Nanobody swaps against a Flavobacterium T9SS type B sorting domain

The target is a T9SS type B sorting domain-containing protein from Flavobacterium.

Target sequence: MLIIRITVYDNKGCATVTIPVTVINYPNYFTPNGDDHNEFWNIGDLEKDPNAKNYIFDRYGKLLKQIKPSRSSGWDGTMNAQQLPSTDYWFTVTYTENGEIKEFKAHFSLKR

Starting nanobody, numbered sequentially along the chain: EVQLVESGGGLVQAGGSLRLSCVASGIIDSYGVMAWYRQPPGNERDWVATIIRKDKNYADSVKGRFTVSRDNAKNTLYLQMNSLEPEDTATYYCWDTDNDIWGQGTLVTVSS

This is the structural model for those sequences.
């Protein structure tokens, strides 16, 4: 997880506020095809946040899976034991930053 | 030990409106995902709507007619159903995805 800083200056060139911005790294795809490589998808960068939750949706916004951010487990591309199609999926991850609940939304590809 | 109780169902003529309520008794993660599902007679439960914080998504069959909302101060999830059709006849359930609990359901019957 990368934190970058944005500083806003007044018209005299003096810094008046610095805003940290969190950058979350996540995999853009996974390949759940039974070869023991890239068999699950998750966000490892947030593993350290015990309150973080990762919600995976289809293109319509139906919840497919709720998972905890982890480097060692994740979504296997199934719902109710049925393999889902090779296409794009969306996620919302909620996490804690500076005592506040934040969210990040993006998408990734399931490739078989 | 969270419990969910749906209410607001009933008999309504096609073209009518109903508002369903789902009241939670217990601690709900106000940042978590809640959903409405419905089970038409003799069929499986079908997804209707999902809400996460302020983001709302709908099944194509109800888009533009139904609106999901939540009032965190009252621990209540709502489903406003407009322009009801006989095909909307079903038992409607709310789902708290984080606790994996369902309400008992409320029956909606839409007559032609």
């Amino acid at each position: 997880m990368l934190i970058i800083r944005i500083t806003v200056y007044d018209n005299k060139g003096c810094a008046t506020v610095t805003i940290p911005v969190t950058v979350i790294n996540y995999p853009n795809y996974f390949t759940p095809n039974g070869d023991d490589h890239n068999e699950f998808w998750n966000i490892g960068d947030l593993e350290k946040d015990p309150n973080a939750k990762n919600y995976i949706f289809d293109r319509y916004g139906k919840l497919l899976k709720q998972i905890k951010p982890s480097r060692s487990s994740g979504w296997d591309g199934t719902m109710n034991a049925q393999q889902l199609p090779s296409t794009d999926y969306w996620f919302t991850v909620t996490y804690t930053e500076n005592g506040e609940i934040k969210e990040f939304k993006a998408h990734f590809s399931l490739k078989r | 030990e969270v419990q969910l109780v749906e209410s607001g169902g009933g008999l309504v003529q096609a073209g009518g409106s109903l508002r369903l309520s789902c009241v939670a008794s217990g601690i709900i993660d106000s940042y978590g995902v809640m959903a409405w599902y419905r089970q038409p007679p003799g069929n499986e439960r079908d997804w209707v709507a999902t809400i996460i914080r302020k983001d709302k998504n709908y099944a194509d069959s109800v888009k533009g007619r139904f609106t999901v909302s939540r009032d965190n101060a009252k621990n209540t999830l709502y489903l406003q159903m407009n322009s009801l059709e006989p095909e909307d006849t079903a038992t409607y359930y709310c789902w708290d995805t984080d606790n994996d609990i369902w309400g008992q359901g409320t029956l909606v019957t839409v007559s032609s």

All structures here are computed, and every change in binding is a prediction rather than a measurement.

The first trial is N57D/D98N, and a quick pass predicts that it hurts binding badly. In the starting design, the binder's Asn57 (CDR2) rests on target Gly61, while its Asp98 (CDR3) forms a salt bridge with target Lys53 and a hydrogen bond to Tyr55. The swaps add a negative charge at the first site and remove one at the second. No reliable complex emerges, so neither can be singled out.

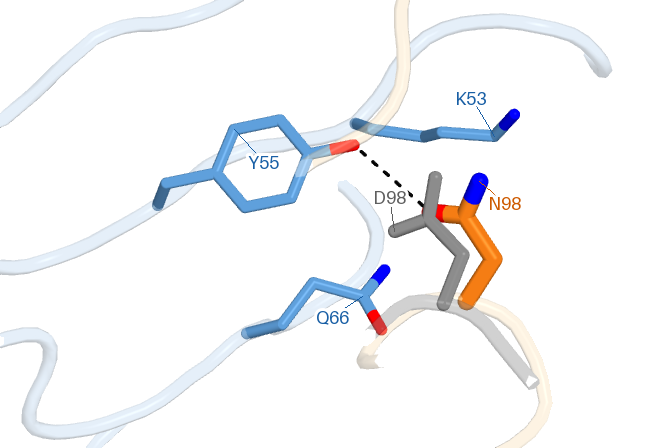
D98N beside target Lys53, Tyr55 and Gln66, with the old side chain in gray, the new one in orange and target residues in blue. In every panel, a dashed line is a polar contact in that particular model; only those that persist from model to model count as bonds in the text.

The thing to know about Y31F/G32T is that it sharply weakens the predicted interaction. In the binder's CDR1, Tyr31 lies against target Ile101 and Gly32 grazes target Tyr55. Losing the hydroxyl or crowding the glycine site could be responsible, but there is no trustworthy model to tell which.

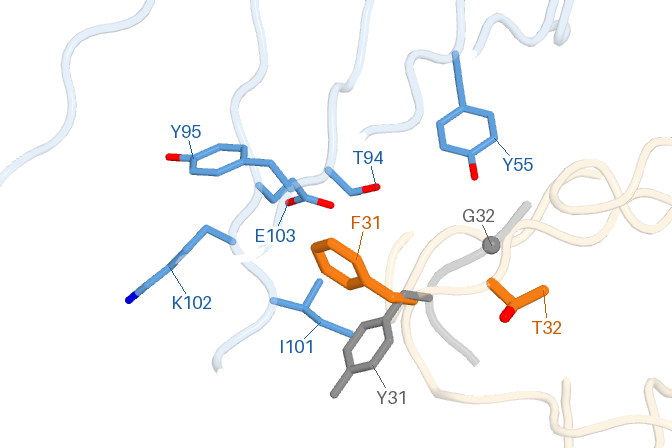
Y31F/G32T near target Tyr55, Thr94, Ile101 and Glu103.

Swap in G32Q/N57D and the nanobody ends up a far weaker binder in the prediction, again without a settled position on the target. Glutamine needs room that glycine does not, and aspartate puts a charge near the backbone of target Gly61. Either could be costly.

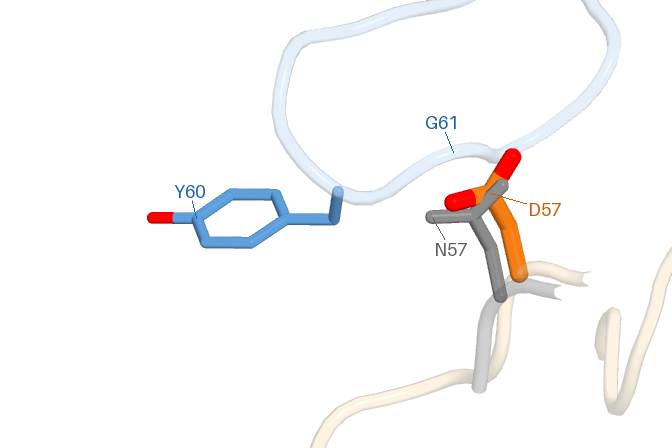
N57D next to target Tyr60 and Gly61.

A quick pass on I52L/Y58M suggests that it helps predicted binding. Both sites are in CDR2. The binder's Leu52 sits against target Tyr55 and Thr92 just as isoleucine does, and Met58 only brushes target Tyr60, like the tyrosine it replaces. Leucine branches farther from the backbone and may fit this strand surface better, but the unchanged contacts do not explain the gain. Both swaps enter the working design.

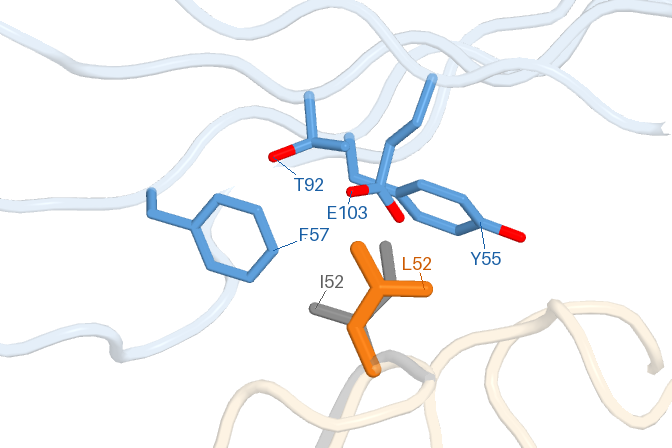
I52L with target Tyr55, Phe57, Thr92 and Glu103.

The thing to know about L52V is that it greatly weakens the modelled interaction. The binder's Val52 meets target Phe57 but gives up leucine's contacts with Tyr55 and Thr92. It is probably too short to fill the site, so Leu52 stays.

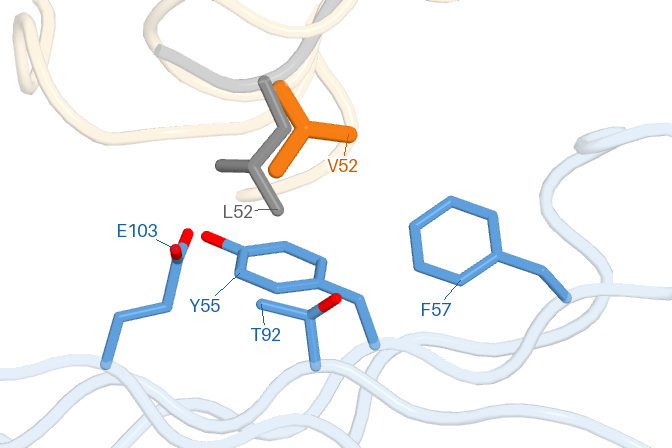
L52V with target Tyr55, Phe57, Thr92 and Glu103.

Swap in R53M/D98N and the nanobody is expected to bind much like the working design. At binder position 53 in CDR2, arginine's salt bridge with target Glu103 gives way to methionine lying against Ile101 and Glu103. The binder's Asn98 keeps the hydrogen bonds to target Tyr55 and Gln66, and its Thr97 gains one to Gln66, but the salt bridges from binder positions 29 and 98 to target Lys53 disappear. Packing and hydrogen bonds may be making up for the lost charge pairs. Neither swap is kept.

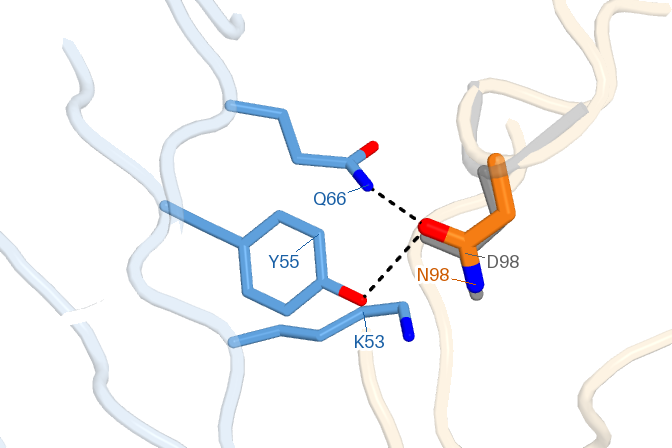
D98N facing target Lys53, Tyr55 and Gln66.

On a quick pass, T50L seems to help predicted binding. The binder's Thr50 in CDR2 hydrogen-bonds to the backbone of target Gly61, whereas leucine settles against target Phe57, Lys62 and Leu63. The binder's Asn57 picks up a hydrogen bond to the Gly61 backbone. The likely benefit is that a largely hydrophobic patch gets covered while the target loop still has a polar partner. Leu50 joins the working design.

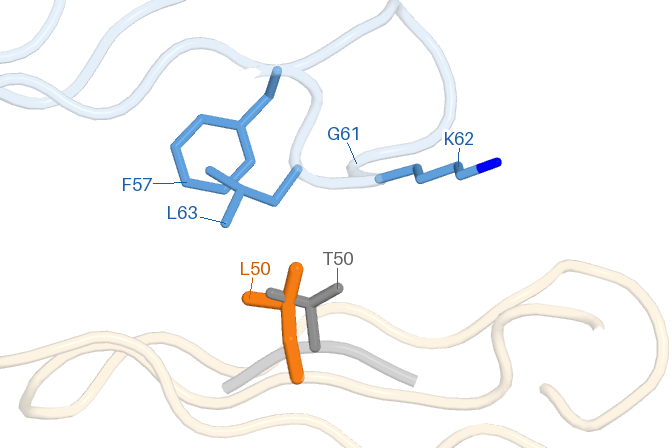
T50L among target Phe57, Gly61, Lys62 and Leu63.

The thing to know about D29T/M58Y is that it leaves the predicted interaction about where it is. The binder's Asp29 in CDR1 pairs with target Lys53, and threonine finds no lasting contact in its place. Tyrosine, restored at binder position 58, touches target Tyr60 as lightly as methionine does. Unless the two effects cancel, that salt bridge contributes little. The working design is unchanged.

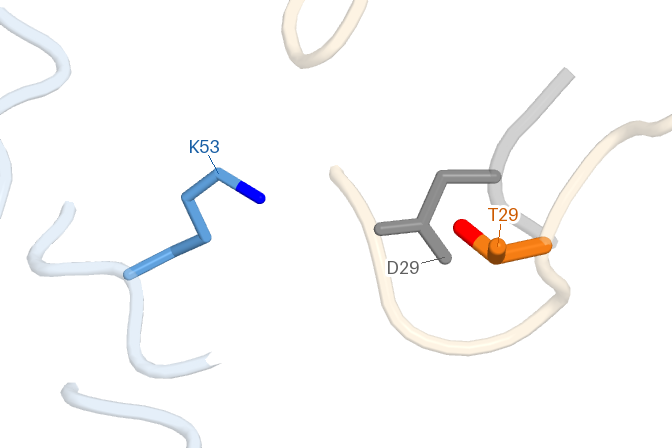
D29T near target Lys53.

Swap in L50V/R53F and the computed result is a much weaker binder. The binder's Val50 only skims target Phe57 and Leu63, and its Val33 loses contact with Leu63 too. Its Phe53 leans on target Glu103 but cannot reproduce arginine's salt bridge there or its hydrogen bond to the Ile101 backbone. Looser packing and lost polar contacts may both matter, and the pair is dropped.

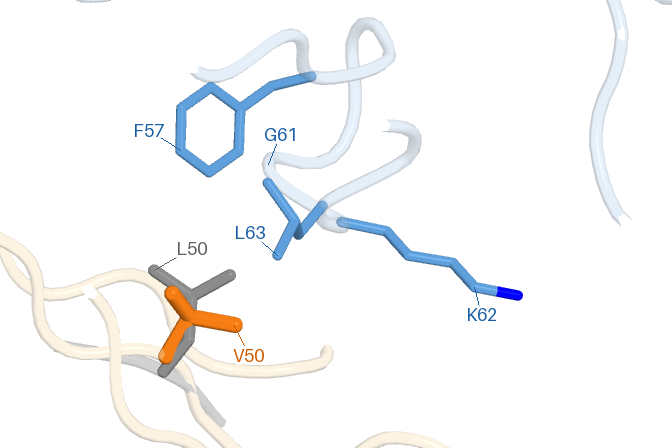
L50V among target Phe57, Gly61, Lys62 and Leu63.

A quick pass on Y31F/G32M/L50F/R53Y predicts a large loss of binding, with no dependable complex. These swaps alter the binder's contact with target Ile101, add bulk beside target Tyr55, put a ring against the Phe57 and Leu63 patch, and remove the positive charge facing Glu103. Crowding is plausible, but the blame cannot be divided.

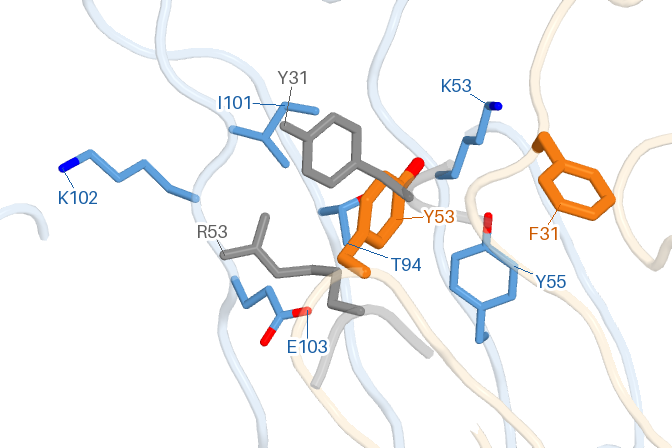
R53Y and Y31F with target Tyr55, Thr94, Ile101 and Glu103.

The thing to know about D55T is that it makes little difference to the modelled interaction. The binder's Asp55 in CDR2 forms a salt bridge with target Lys105 but also sits close to the like-charged Glu103. Threonine hydrogen-bonds to Lys105 instead, so an attraction and a repulsion may be easing together. The binder's Leu52 also slips off target Phe57, which it touches in the working design. Asp55 stays.

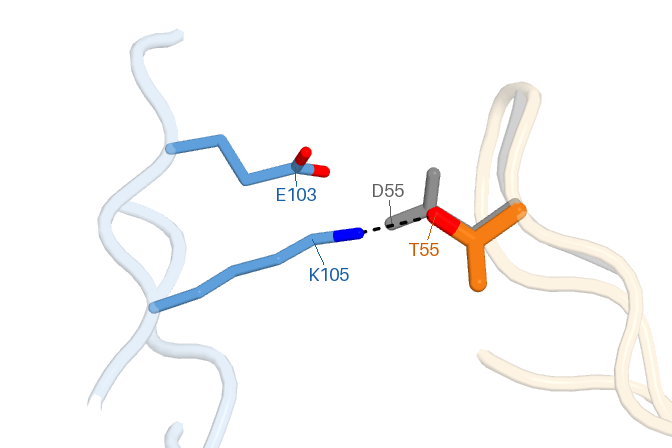
D55T beside target Glu103 and Lys105.

Swap in Y31M/G32Y/L50A/N57D and the nanobody comes out a far weaker binder by prediction, with no convincing placement. Alanine has little of leucine's reach toward target Phe57 and Leu63, and aspartate lacks the amide donor that the binder's Asn57 can offer the Gly61 backbone. CDR1 also gains a ring beside target Tyr55 and loses one at Ile101. Any of these could contribute.

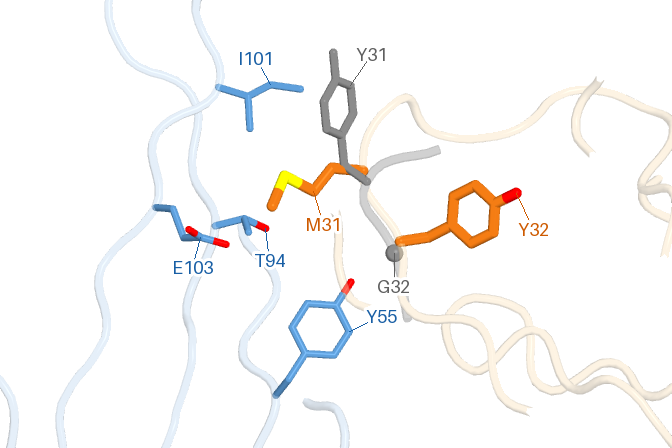
G32Y and Y31M near target Tyr55, Thr94, Ile101 and Glu103.

On a quick pass, N57F seems to hurt predicted binding. The binder's new phenylalanine still rests on target Gly61 but cannot hydrogen-bond to its backbone, and the binder's Val33 comes away from target Leu63. This edge of the target loop appears to suit a small amide better than a ring, and Asn57 is retained.

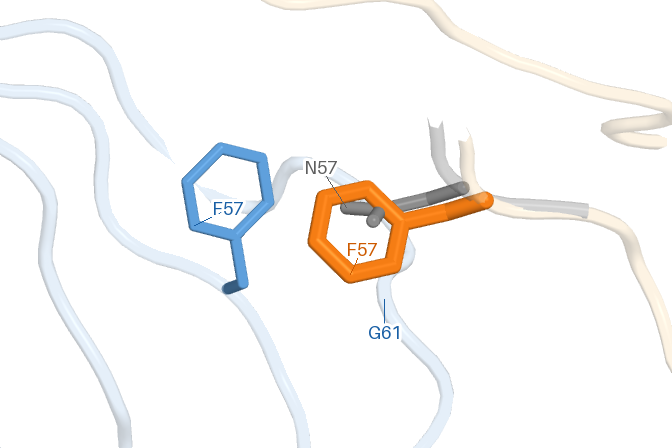
N57F with the target's Phe57 and Gly61.

The thing to know about D98S is that it leaves the computed interaction essentially alone. The binder's Asp98 has a salt bridge to target Lys53 and hydrogen bonds to Tyr55 and Gln66, while serine only grazes these residues. The binder's Thr97 gains a hydrogen bond to Gln66, which may compensate in part. The charge looks dispensable, but the swap offers no gain and is not kept.

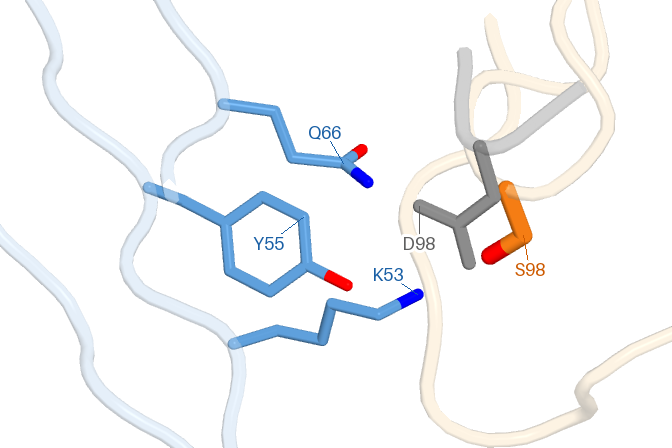
D98S facing target Lys53, Tyr55 and Gln66.

Swap in L50Y and the nanobody is predicted to be a much weaker binder, with no reliable bound structure. The space that the binder's Leu50 fills against target Phe57, Lys62 and Leu63 probably cannot take a large, rigid ring with a polar tip. Leucine remains.

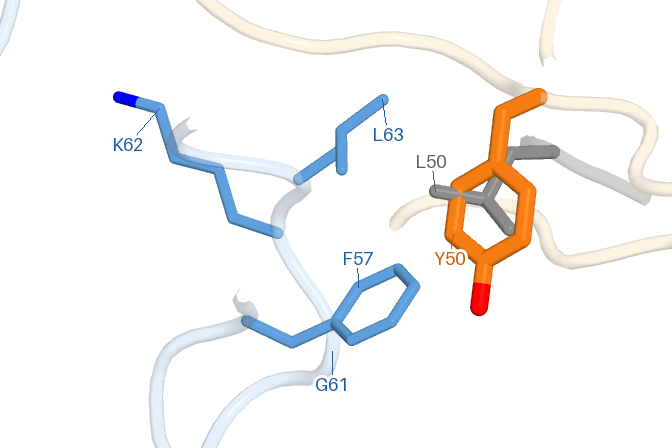
L50Y among target Phe57, Gly61, Lys62 and Leu63.

A quick pass on D29T/Y31Q/W95Y/T97G points to better predicted binding. In the binder's CDR1, Thr29 gives up the salt bridge with target Lys53, and Gln31 takes over tyrosine's contact with target Ile101. In CDR3, Trp95 and Thr97 both press on target Leu63, whereas Tyr95 and Gly97 touch it only lightly, with the glycine also brushing Gln66. The binder's Asp98 now lies against target Tyr55. A slimmer CDR3 may seat more comfortably, though no single swap can be credited. All four go into the working design.

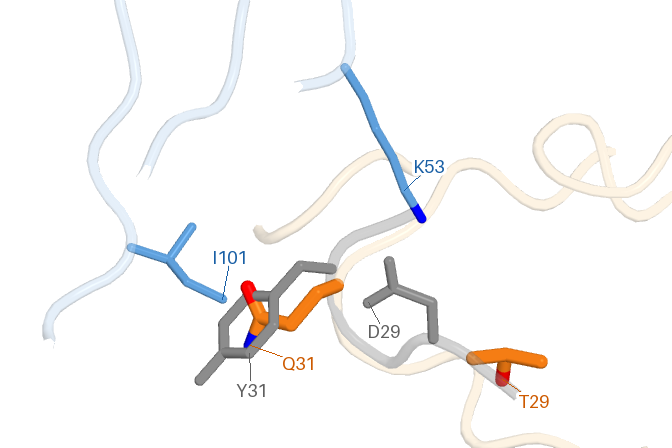
Y31Q and D29T with target Lys53 and Ile101.

The thing to know about G97N is that it weakens the predicted interaction. The binder's Asn97 makes firmer contact with target Leu63 than glycine does and adds a hydrogen bond to Gln66, but its Leu50 loses touch with target Lys62. The added side chain may nudge the binder out of its preferred seat. Gly97 is kept.

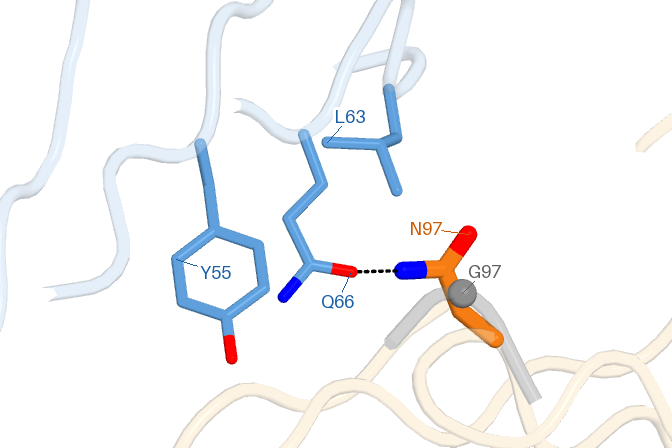
G97N near target Tyr55, Leu63 and Gln66.

Swap in D55G and the expected result is a far weaker binder, with no credible complex. Glycine removes both the binder's salt bridge to target Lys105 and its repulsion from Glu103. Since threonine is tolerated here, the charge alone is unlikely to be the reason. The site may need a polar partner for Lys105, or glycine may loosen CDR2. The swap is discarded.

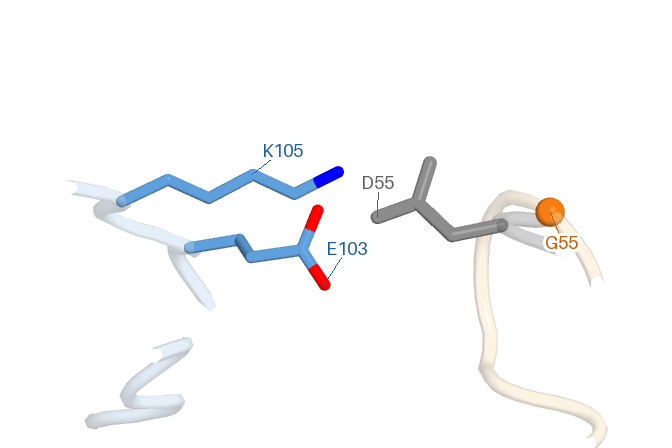
D55G beside target Glu103 and Lys105.

On a quick pass, L52Y seems to hurt predicted binding severely, and the binder finds no settled position. Its Leu52 nestles against target Tyr55, Phe57 and Thr92, where tyrosine is probably too bulky. Leucine stays.

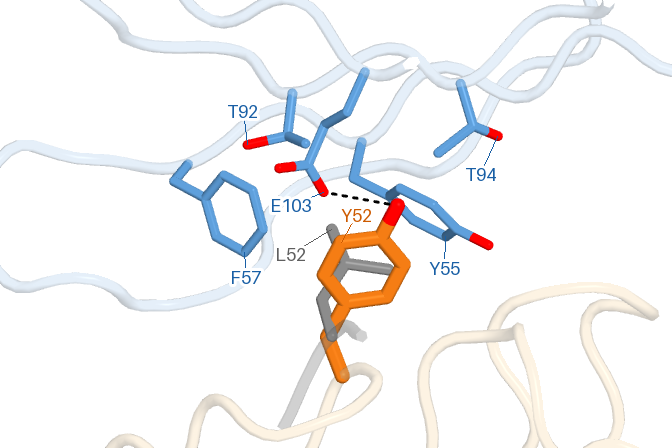
L52Y with target Tyr55, Phe57, Thr92, Thr94 and Glu103.

The best design overall carries D29T/Y31Q/T50L/I52L/Y58M/W95Y/T97G. It has a confidently modelled interface and is predicted to bind far better than the starting nanobody.

Final sequence: EVQLVESGGGLVQAGGSLRLSCVASGIITSQGVMAWYRQPPGNERDWVALILRKDKNMADSVKGRFTVSRDNAKNTLYLQMNSLEPEDTATYYCYDGDNDIWGQGTLVTVSS

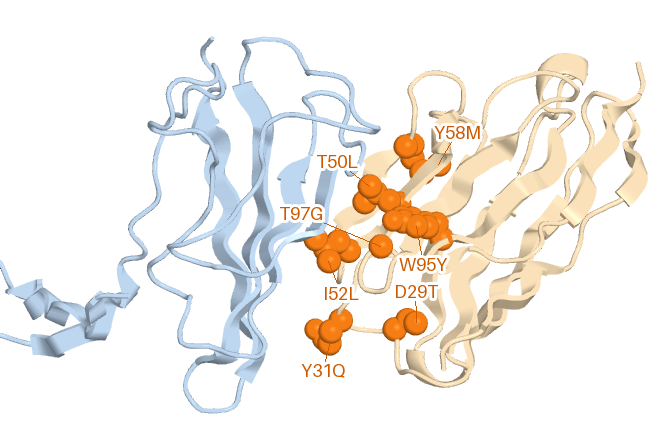
The whole final complex, with the target in pale blue, the binder in pale orange and side chains that differ from the start as orange spheres.

Against this target, the predictions favor medium-sized aliphatic side chains on the surface formed by Tyr55, Phe57, Leu63 and Thr92. Leucine is the best residue tried at binder positions 50 and 52, with the binder's Val33 packing alongside. Tyrosine at either position and valine at 52 are to be avoided, and smaller residues at 50 also fare poorly, though only in combinations. At the target's Gly61 and Lys62 loop, the models keep the binder's framework Trp47 in contact and prefer Asn57, which can hydrogen-bond to the backbone, over phenylalanine.

Around that core, the predictions favor a polar side chain at binder position 55 facing target Lys105, with aspartate or threonine accepted and glycine not. Glycine does better than asparagine at binder position 97. The binder's Gln31 covers target Ile101, and its Arg53 and Asp98 pair with target Glu103 and Lys53, although these salt bridges appear replaceable. Every variant that replaces the binder's Gly32 or carries Asp57 is predicted to bind far worse, so both changes are best avoided, even though neither is tested alone.